Mutating a minibinder against a Rokubacteria GGDEF domain-containing protein

The starting design is a 94-residue minibinder that lays its fourth helix against a GGDEF domain-containing protein from unclassified Candidatus Rokubacteria.

Target sequence, possibly a single domain: MRYVVSLVCLGIDETGRAAWPASELAQRVAPSIRATDAISARNGDCITMLLVDAEDTNLPTIMDRLTPGLEGIPWSAGGACYPKTAANADELLKQAETMMARAKVDGGRRFYLPA

Starting binder: SLPVFSNPKDWFTEPAIEETKRAVQAAPGDDPEAVLNEVRKVLPGISDEDFERLKKKMERLAKRMRKQGKSTEEIKEAFHKILIAYQFQQAINN

Computed backbone of the complex, before any changes:
């Protein structure tokens, strides 16, 4: 039986990093994720959200649910989906981080997925 | 000849996830400690700290699901989803 897992990396523009640590991001999104999902801090600068049974097509709706809690924060996010866009854990993480980095470069407050 | 995945780097793979599912199903009932004891036979690297954290998360989820009238099978399926997420986190952190 195959499983589907999506990963979202959520981080903050460097200018806002001191005011909005990863723990604050986690607190803002935790009420809006399911008990089977997981949040983890990554290097103190961003969080990862692992969304079990969420496909890449579900991610825009999920992000819409999260953005009210992120109001006023210079956030950027990137996602990826196993097995659709990524073949393993390392690739899933790399894709989500790359998409988050591109969202930051493009001005933030946006969510990107791989083509 | 039971598959055992000693290296956390290998925990987010189809074989590891399937063996974890088998371990969850082999446990008697939907008791988180019993489930995690079976899972630890497949994933022996689960630390005592992680074991207790997972157990508490599963206990809270199971309590809510029992109040909702969910079956043991449904509860065990949710435990497996918690473990998939845990296995991913361990794989990327090692």
């Amino acid at each position: 039986m195959r499983y589907v897992v999506s990963l979202v990396c959520l981080g903050i523009d460097e200018t806002g990093r001191a005011a909005w640590p990863a723990s604050e991001l986690a607190q803002r999104v935790a009420p809006s994720i399911r008990a089977t999902d997981a949040i983890s801090a990554r290097n103190g600068d961003c969080i990862t959200m692992l969304l079990v049974d969420a496909e890449d097509t579900n991610l825009p709706t999920i992000m819409d649910r999260l953005t009210p809690g992120l109001e006023g924060i210079p956030w950027s996010a990137g996602g990826a989906c196993y097995p659709k866009t990524a073949a393993n854990a390392d690739e899933l993480l790399k894709q989500a981080e790359t998409m988050m980095a591109r969202a930051k470069v493009d001005g933030g407050r946006r969510f990107y997925l791989p083509a | 000849s039971l598959p055992v995945f000693s290296n956390p780097k290998d925990w987010f793979t189809e074989p590891a996830i399937e063996e974890t599912k088998r371990a969850v199903q082999a446990a008697p009932g939907d008791d988180p400690e019993a489930v995690l004891n079976e899972v630890r036979k497949v994933l022996p690297g689960i630390s005592d700290e992680d074991f207790e954290r997972l157990k508490k998360k599963m206990e809270r989820l199971a309590k809510r699901m029992r109040k909702q009238g969910k079956s043991t099978e449904e509860i065990k399926e949710a435990f497996h989803k918690i473990l998939i997420a845990y296995q991913f986190q361990q794989a990327i952190n090692n």

On helix 4, F88 and I92 cover a hydrophobic patch, I82 and I84 meet target T36 and V52 respectively, and K81 pairs with target D53. Loop residue F12 rests against target Y3, V5, Y82 and A89. All structures and effects here are computed, not measured, with each outcome reflecting how a predicted interface is rated. Each mutant is compared with the template, the best design so far.

Problem: E18, in helix 1, grazes target M1. What does E18D do?

Solution: The modelled interface improves, and E18D enters the template. D18 lies against target Y3 and hydrogen-bonds to it, probably because the shorter side chain places its carboxylate more suitably.

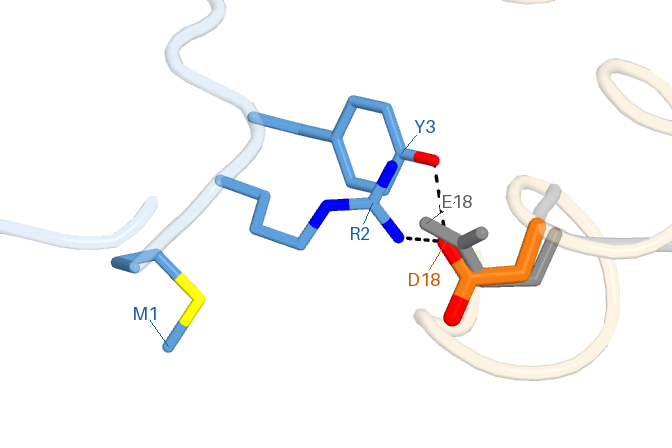
E18D near target M1, R2 and Y3, with the old side chain gray, the new one orange and target residues blue. These views use one predicted model apiece and draw its polar contacts as dashes; some don't hold up in repeat predictions, and the text doesn't count them.

Problem: D18 now hydrogen-bonds to target Y3. How does D18T fare?

Solution: The modelled interface deteriorates, so D18 stays. Threonine finds no lasting partner, perhaps lacking the reach.

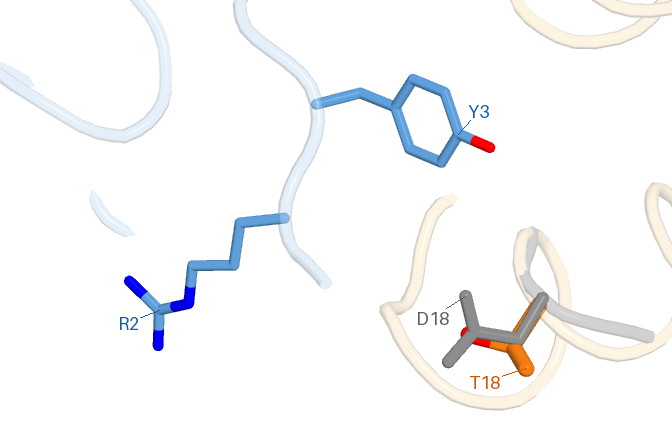
D18T beside target R2 and Y3.

Problem: I92 rests on target helix residues A89 and L93. What follows from I92K?

Solution: The modelled interface deteriorates sharply. Lysine still touches target L93 but brings its positive charge near target R42, which likely repels it.

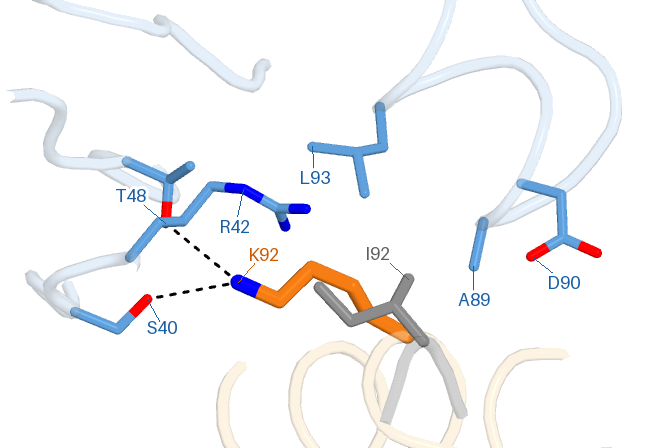
I92K with target R42, A89 and L93.

Problem: E14 skims target R2, Y3 and Y82, D18 bonds to target Y3, and L61 in helix 3 grazes target A35 and T36. What about E14L+D18N+L61I?

Solution: This mutant's modelled interface deteriorates. L14 meets target Y3 and I61 target A35, while N18 only brushes target M1. The lost hydrogen bond may matter, but no mutation is isolated.

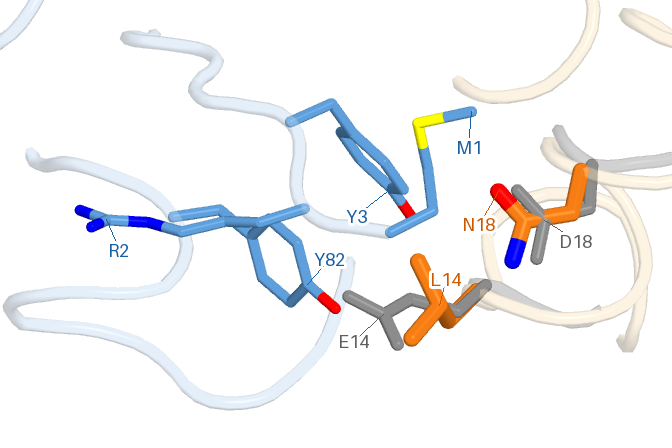
E14L and D18N among target M1, R2, Y3 and Y82.

Problem: R60, in helix 3, has no regular target partner. Does R60K matter?

Solution: The modelled interface holds steady, and R60 stays. Lysine keeps the charge and likewise makes no lasting contact.

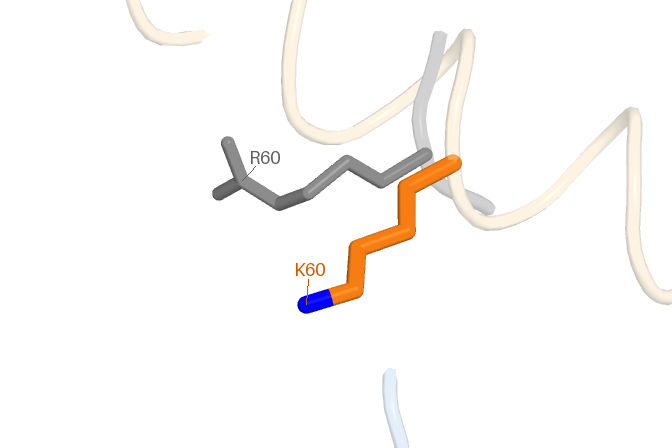
R60K, with no target residue near enough to draw.

Problem: E14, in helix 1, lightly contacts target R2, Y3 and Y82. What does E14D bring?

Solution: The modelled interface deteriorates. D14 hydrogen-bonds to target Y82, but D18 no longer nestles against target Y3, possibly a poor exchange in this template.

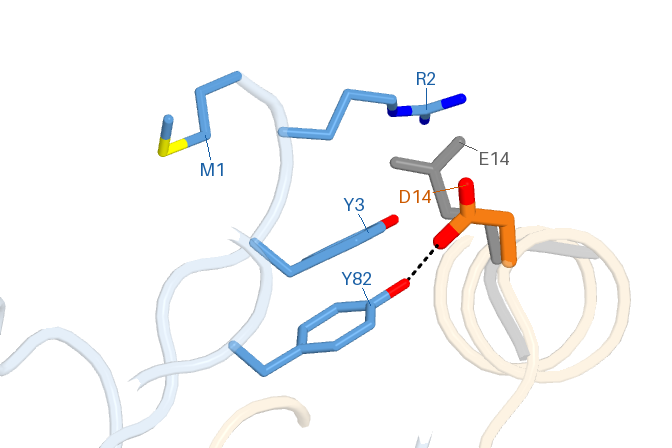
E14D near target M1, R2, Y3 and Y82.

Problem: K81 lies along target T36 and V52 and forms a salt bridge with target D53. How does K81L fare?

Solution: A large deterioration of the modelled interface follows. Leucine touches target Y3, T36 and V52 but cannot form the salt bridge, the likely main cost. Target Y3 also trades D18 for contacts with K21, H80 and I84.

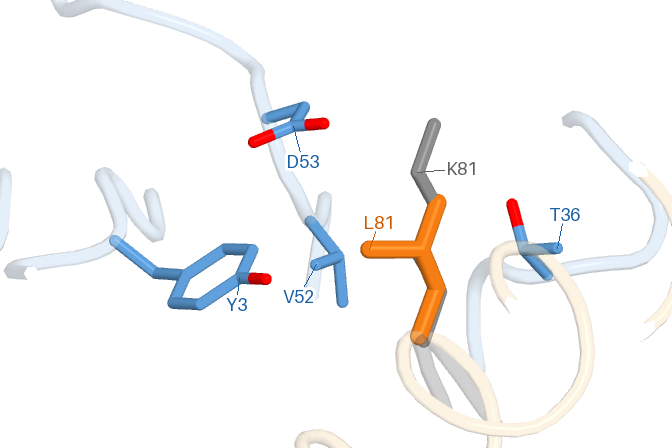
K81L with target Y3, T36, V52 and D53.

Problem: Q89, in helix 4, brushes target S40 and T48. What happens with Q89S?

Solution: The modelled interface is essentially unchanged, and Q89 remains. Serine makes no stable contact, suggesting those light touches contribute little here.

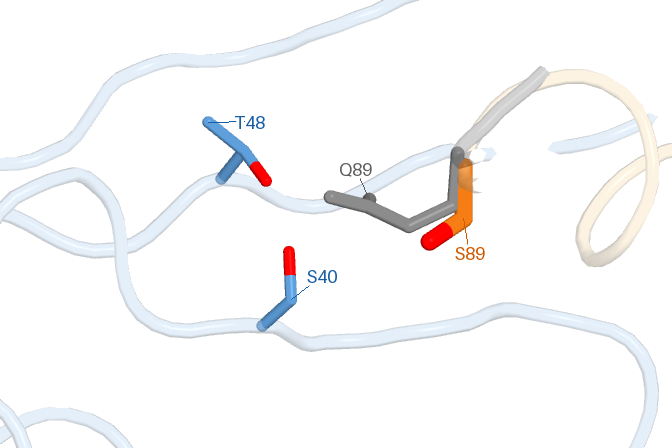
Q89S beside target S40 and T48.

Problem: H80, also in helix 4, leans on target Y3. What does H80L do?

Solution: The modelled interface deteriorates. Leucine still meets target Y3, but that tyrosine gains E77 and I84 as partners while losing I17 and D18. Its separation from helix 1 may be the cost.

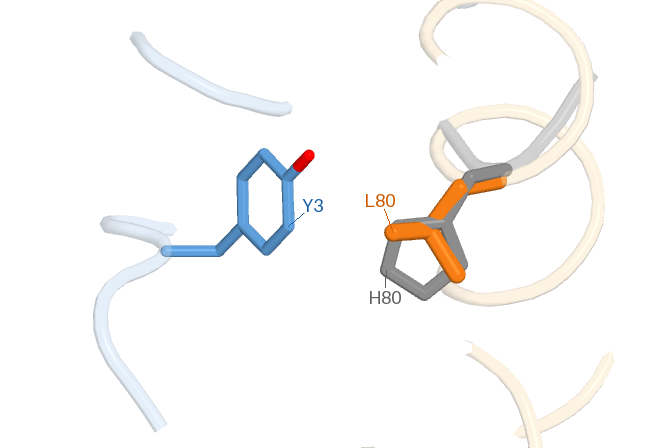
H80L next to target Y3.

Problem: K21 in helix 1 grazes target Y3, F88 covers target L7, L50, A89 and L92, and Q89 skims target S40 and T48. What follows from K21G+F88V+Q89K?

Solution: The modelled interface deteriorates greatly, and the binder sits differently. G21 has no regular partner, V88 retains only target A89 and L92, and K89 meets target A89. Valine may underfill the patch and glycine may loosen its helix, but their effects cannot be separated.

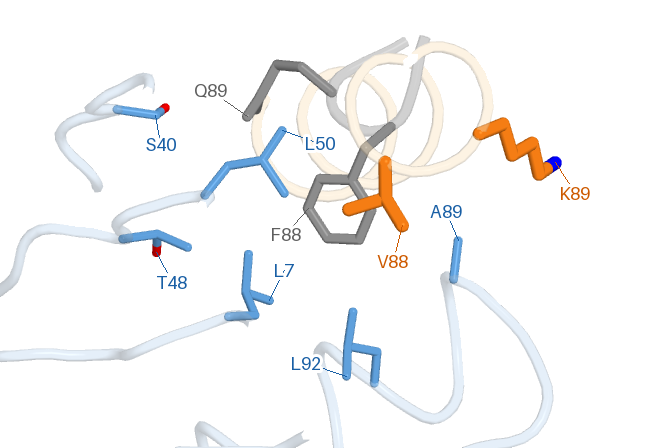
F88V and Q89K with target L7, S40, T48, L50, A89 and L92.

Problem: F88 spans target strand residues L7 and L50 and target helix residues A89 and L92. What about F88L?

Solution: The modelled interface improves, so F88L joins E18D in the template. L88 exchanges target L7 for V5 and keeps the rest. F12 gains target Y3 and L92, and Q89 reaches target L50, although D18 and H80 lose target Y3. The smaller hydrophobic side chain may let its neighbours settle closer.

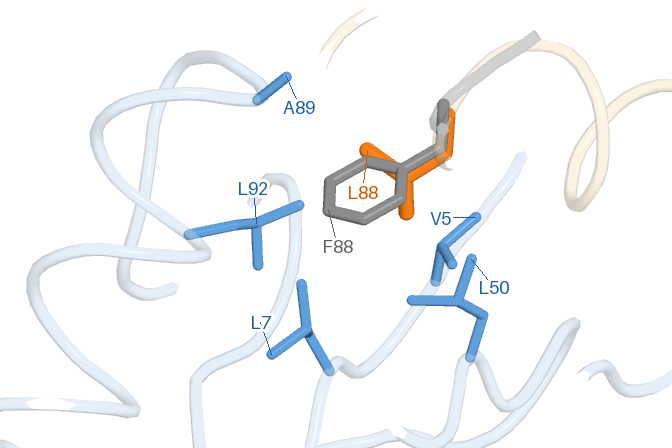
F88L among target V5, L7, L50, A89 and L92.

Problem: F12 and L88 share target V5, A89 and L92, while K81 pairs with target D53. How does F12W+K81R+L88E fare?

Solution: The modelled interface deteriorates severely, and the binder cannot be placed reliably. Burying glutamate in a hydrophobic patch is a plausible cause, though no dependable contacts support it.

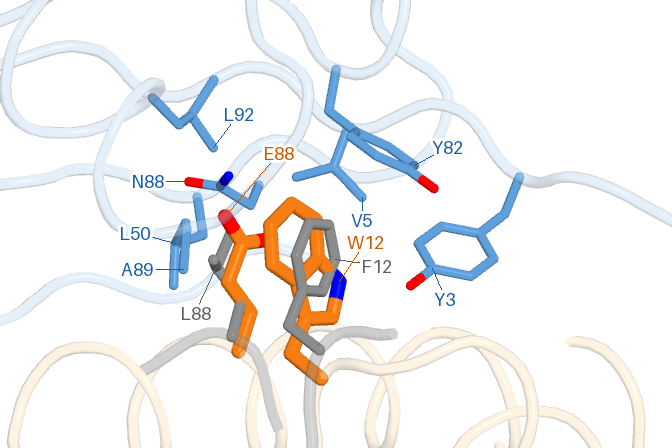
F12W and L88E with target V5, L50, Y82, A89 and L92.

Problem: K57, in helix 3, hydrogen-bonds to the backbone of target D37. What does K57A do?

Solution: Little changes in the modelled interface, and K57 stays. Alanine loses the bond and F12 leaves target Y3, while D18 bonds to that tyrosine and I84 meets target V52. The backbone bond appears dispensable.

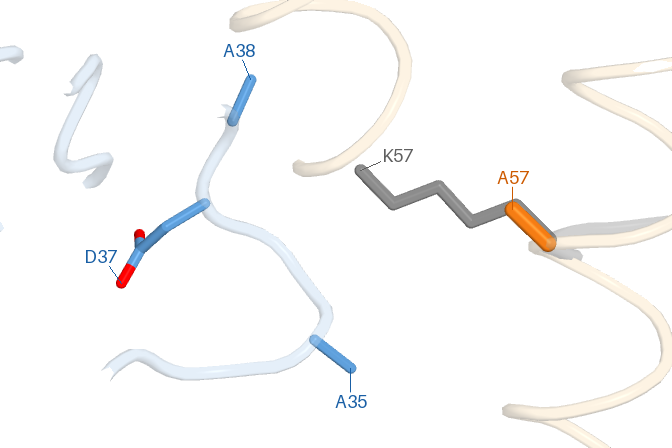
K57A near target A35, D37 and A38.

Problem: E14 now rests on target M1, while loop residue A27 and Q90 in helix 4 lack regular partners. What comes of E14P+A27V+Q90K?

Solution: The modelled interface stays level, and the template is kept. P14 skims target Y3 and Y82, while V27 and K90 remain unengaged. I92 gains target L7, A89 and L93 without evident net benefit.

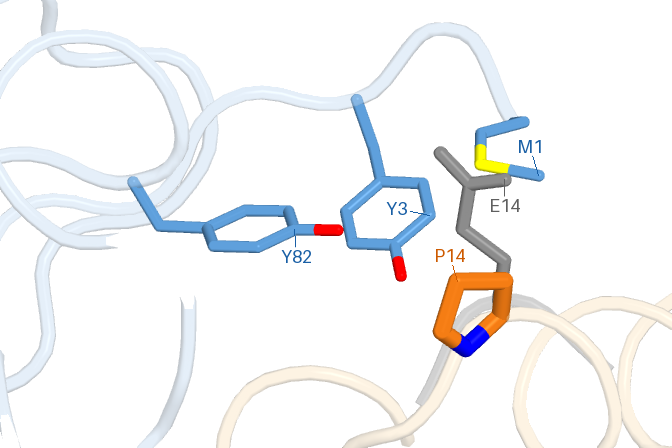
E14P beside target M1, Y3 and Y82.

Problem: L61 grazes target A35 and T36, I82 leans on target T36, and A85 in helix 4 skims target T36, A38, L50 and V52. What about L61V+I82H+A85D?

Solution: The modelled interface deteriorates, despite hydrogen bonds from H82 to the target A35 backbone and from D85 to target S40. V61 only brushes target A35, L88 loses target L50, and K57 loses its bond. The charge of D85 against nonpolar target A38 and L50 may be costly, though it is not tested alone.

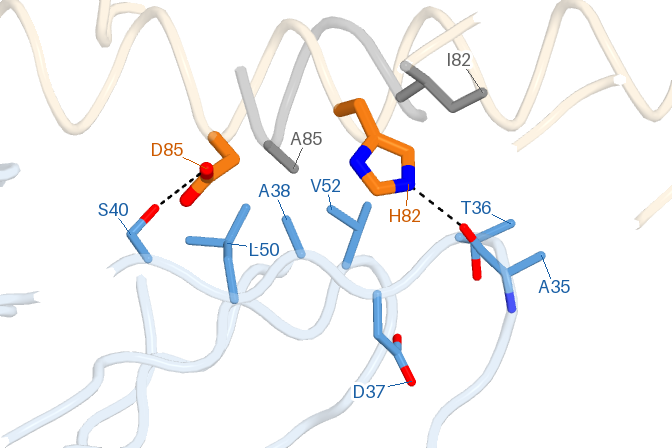
I82H and A85D with target A35, T36, A38, S40 and L50.

Problem: R22, in helix 1, makes no lasting target contact. Does the charge reversal R22E matter?

Solution: The modelled interface is about the same, so R22 remains. F12 slips off target Y3, but E22 has no partner either, presumably why its charge is tolerated.

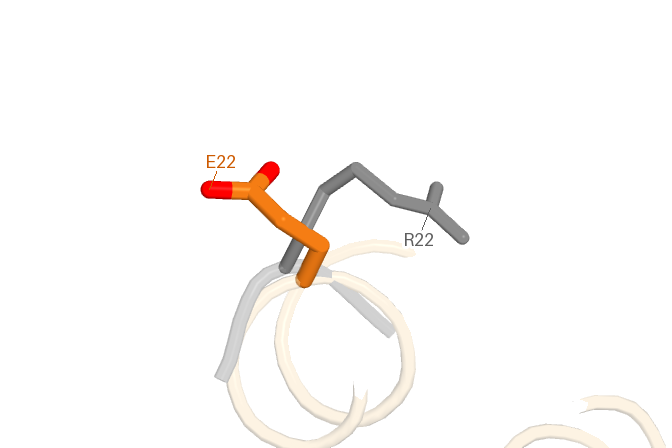
R22E, with no target residue within drawing range.

Problem: In helix 1, I17 touches target Y3, while P15 and E19 are unengaged. What follows from P15E+I17L+E19A?

Solution: The modelled interface improves, and all three enter the template. L17 keeps target Y3, which regains H80 and its hydrogen bond with D18 while losing F12. E15 and A19 have no regular partners. Together the mutations may position helix 1 better.

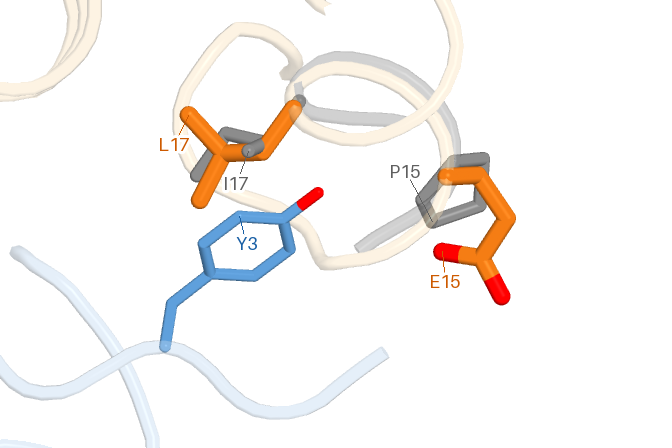
I17L and P15E with target Y3.

Problem: E14 skims target M1, R2, Y3 and Y82, L17 leans on target Y3, and I92 now only brushes the target surface around L93. How does E14D+L17M+I92V fare?

Solution: The modelled interface hardly changes, and the template stands. D14 hydrogen-bonds to target Y82, M17 meets target Y3 and V92 target L93, while L88 loses target V5. These conservative changes may balance out.

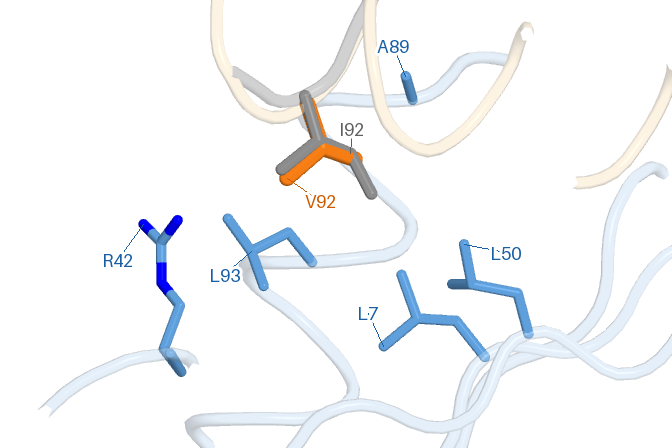
I92V among target L7, R42, L50, A89 and L93.

The best design carries P15E+I17L+E18D+E19A+F88L. Its interface is confidently predicted and greatly improved over the start.

Final binder: SLPVFSNPKDWFTEEALDATKRAVQAAPGDDPEAVLNEVRKVLPGISDEDFERLKKKMERLAKRMRKQGKSTEEIKEAFHKILIAYQLQQAINN

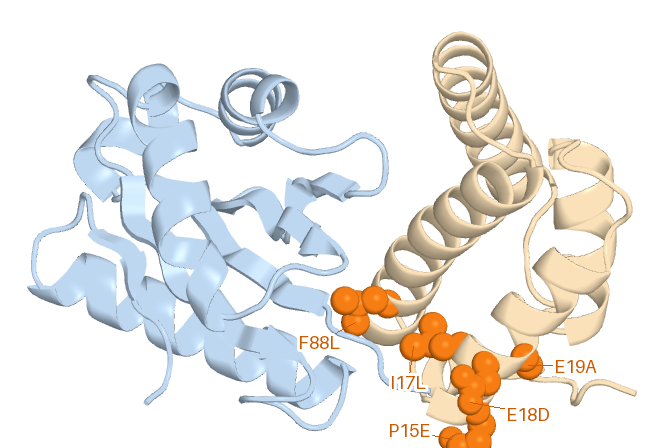
The final complex, with the target pale blue, the binder pale orange and side chains that differ from the start as orange spheres.

The predictions favor hydrophobic cover of target V5, L50, A89 and L92 by binder F12 and L88, with leucine preferred to phenylalanine at 88. They favor lysine at 81 for the salt bridge to target D53, with nonpolar I82 and I84 nearby. Around target Y3, they favor a hydrophobic residue at 17, aspartate at 18 and histidine at 80.

Binder positions 22, 57, 60 and 89 tolerate the single mutations tried. The predictions argue against a positive charge at 92, near target R42, and against losing the salt bridge. Less certainly, since the evidence comes from combined mutations, they disfavor acidic side chains at 85 or 88 and valine at 88.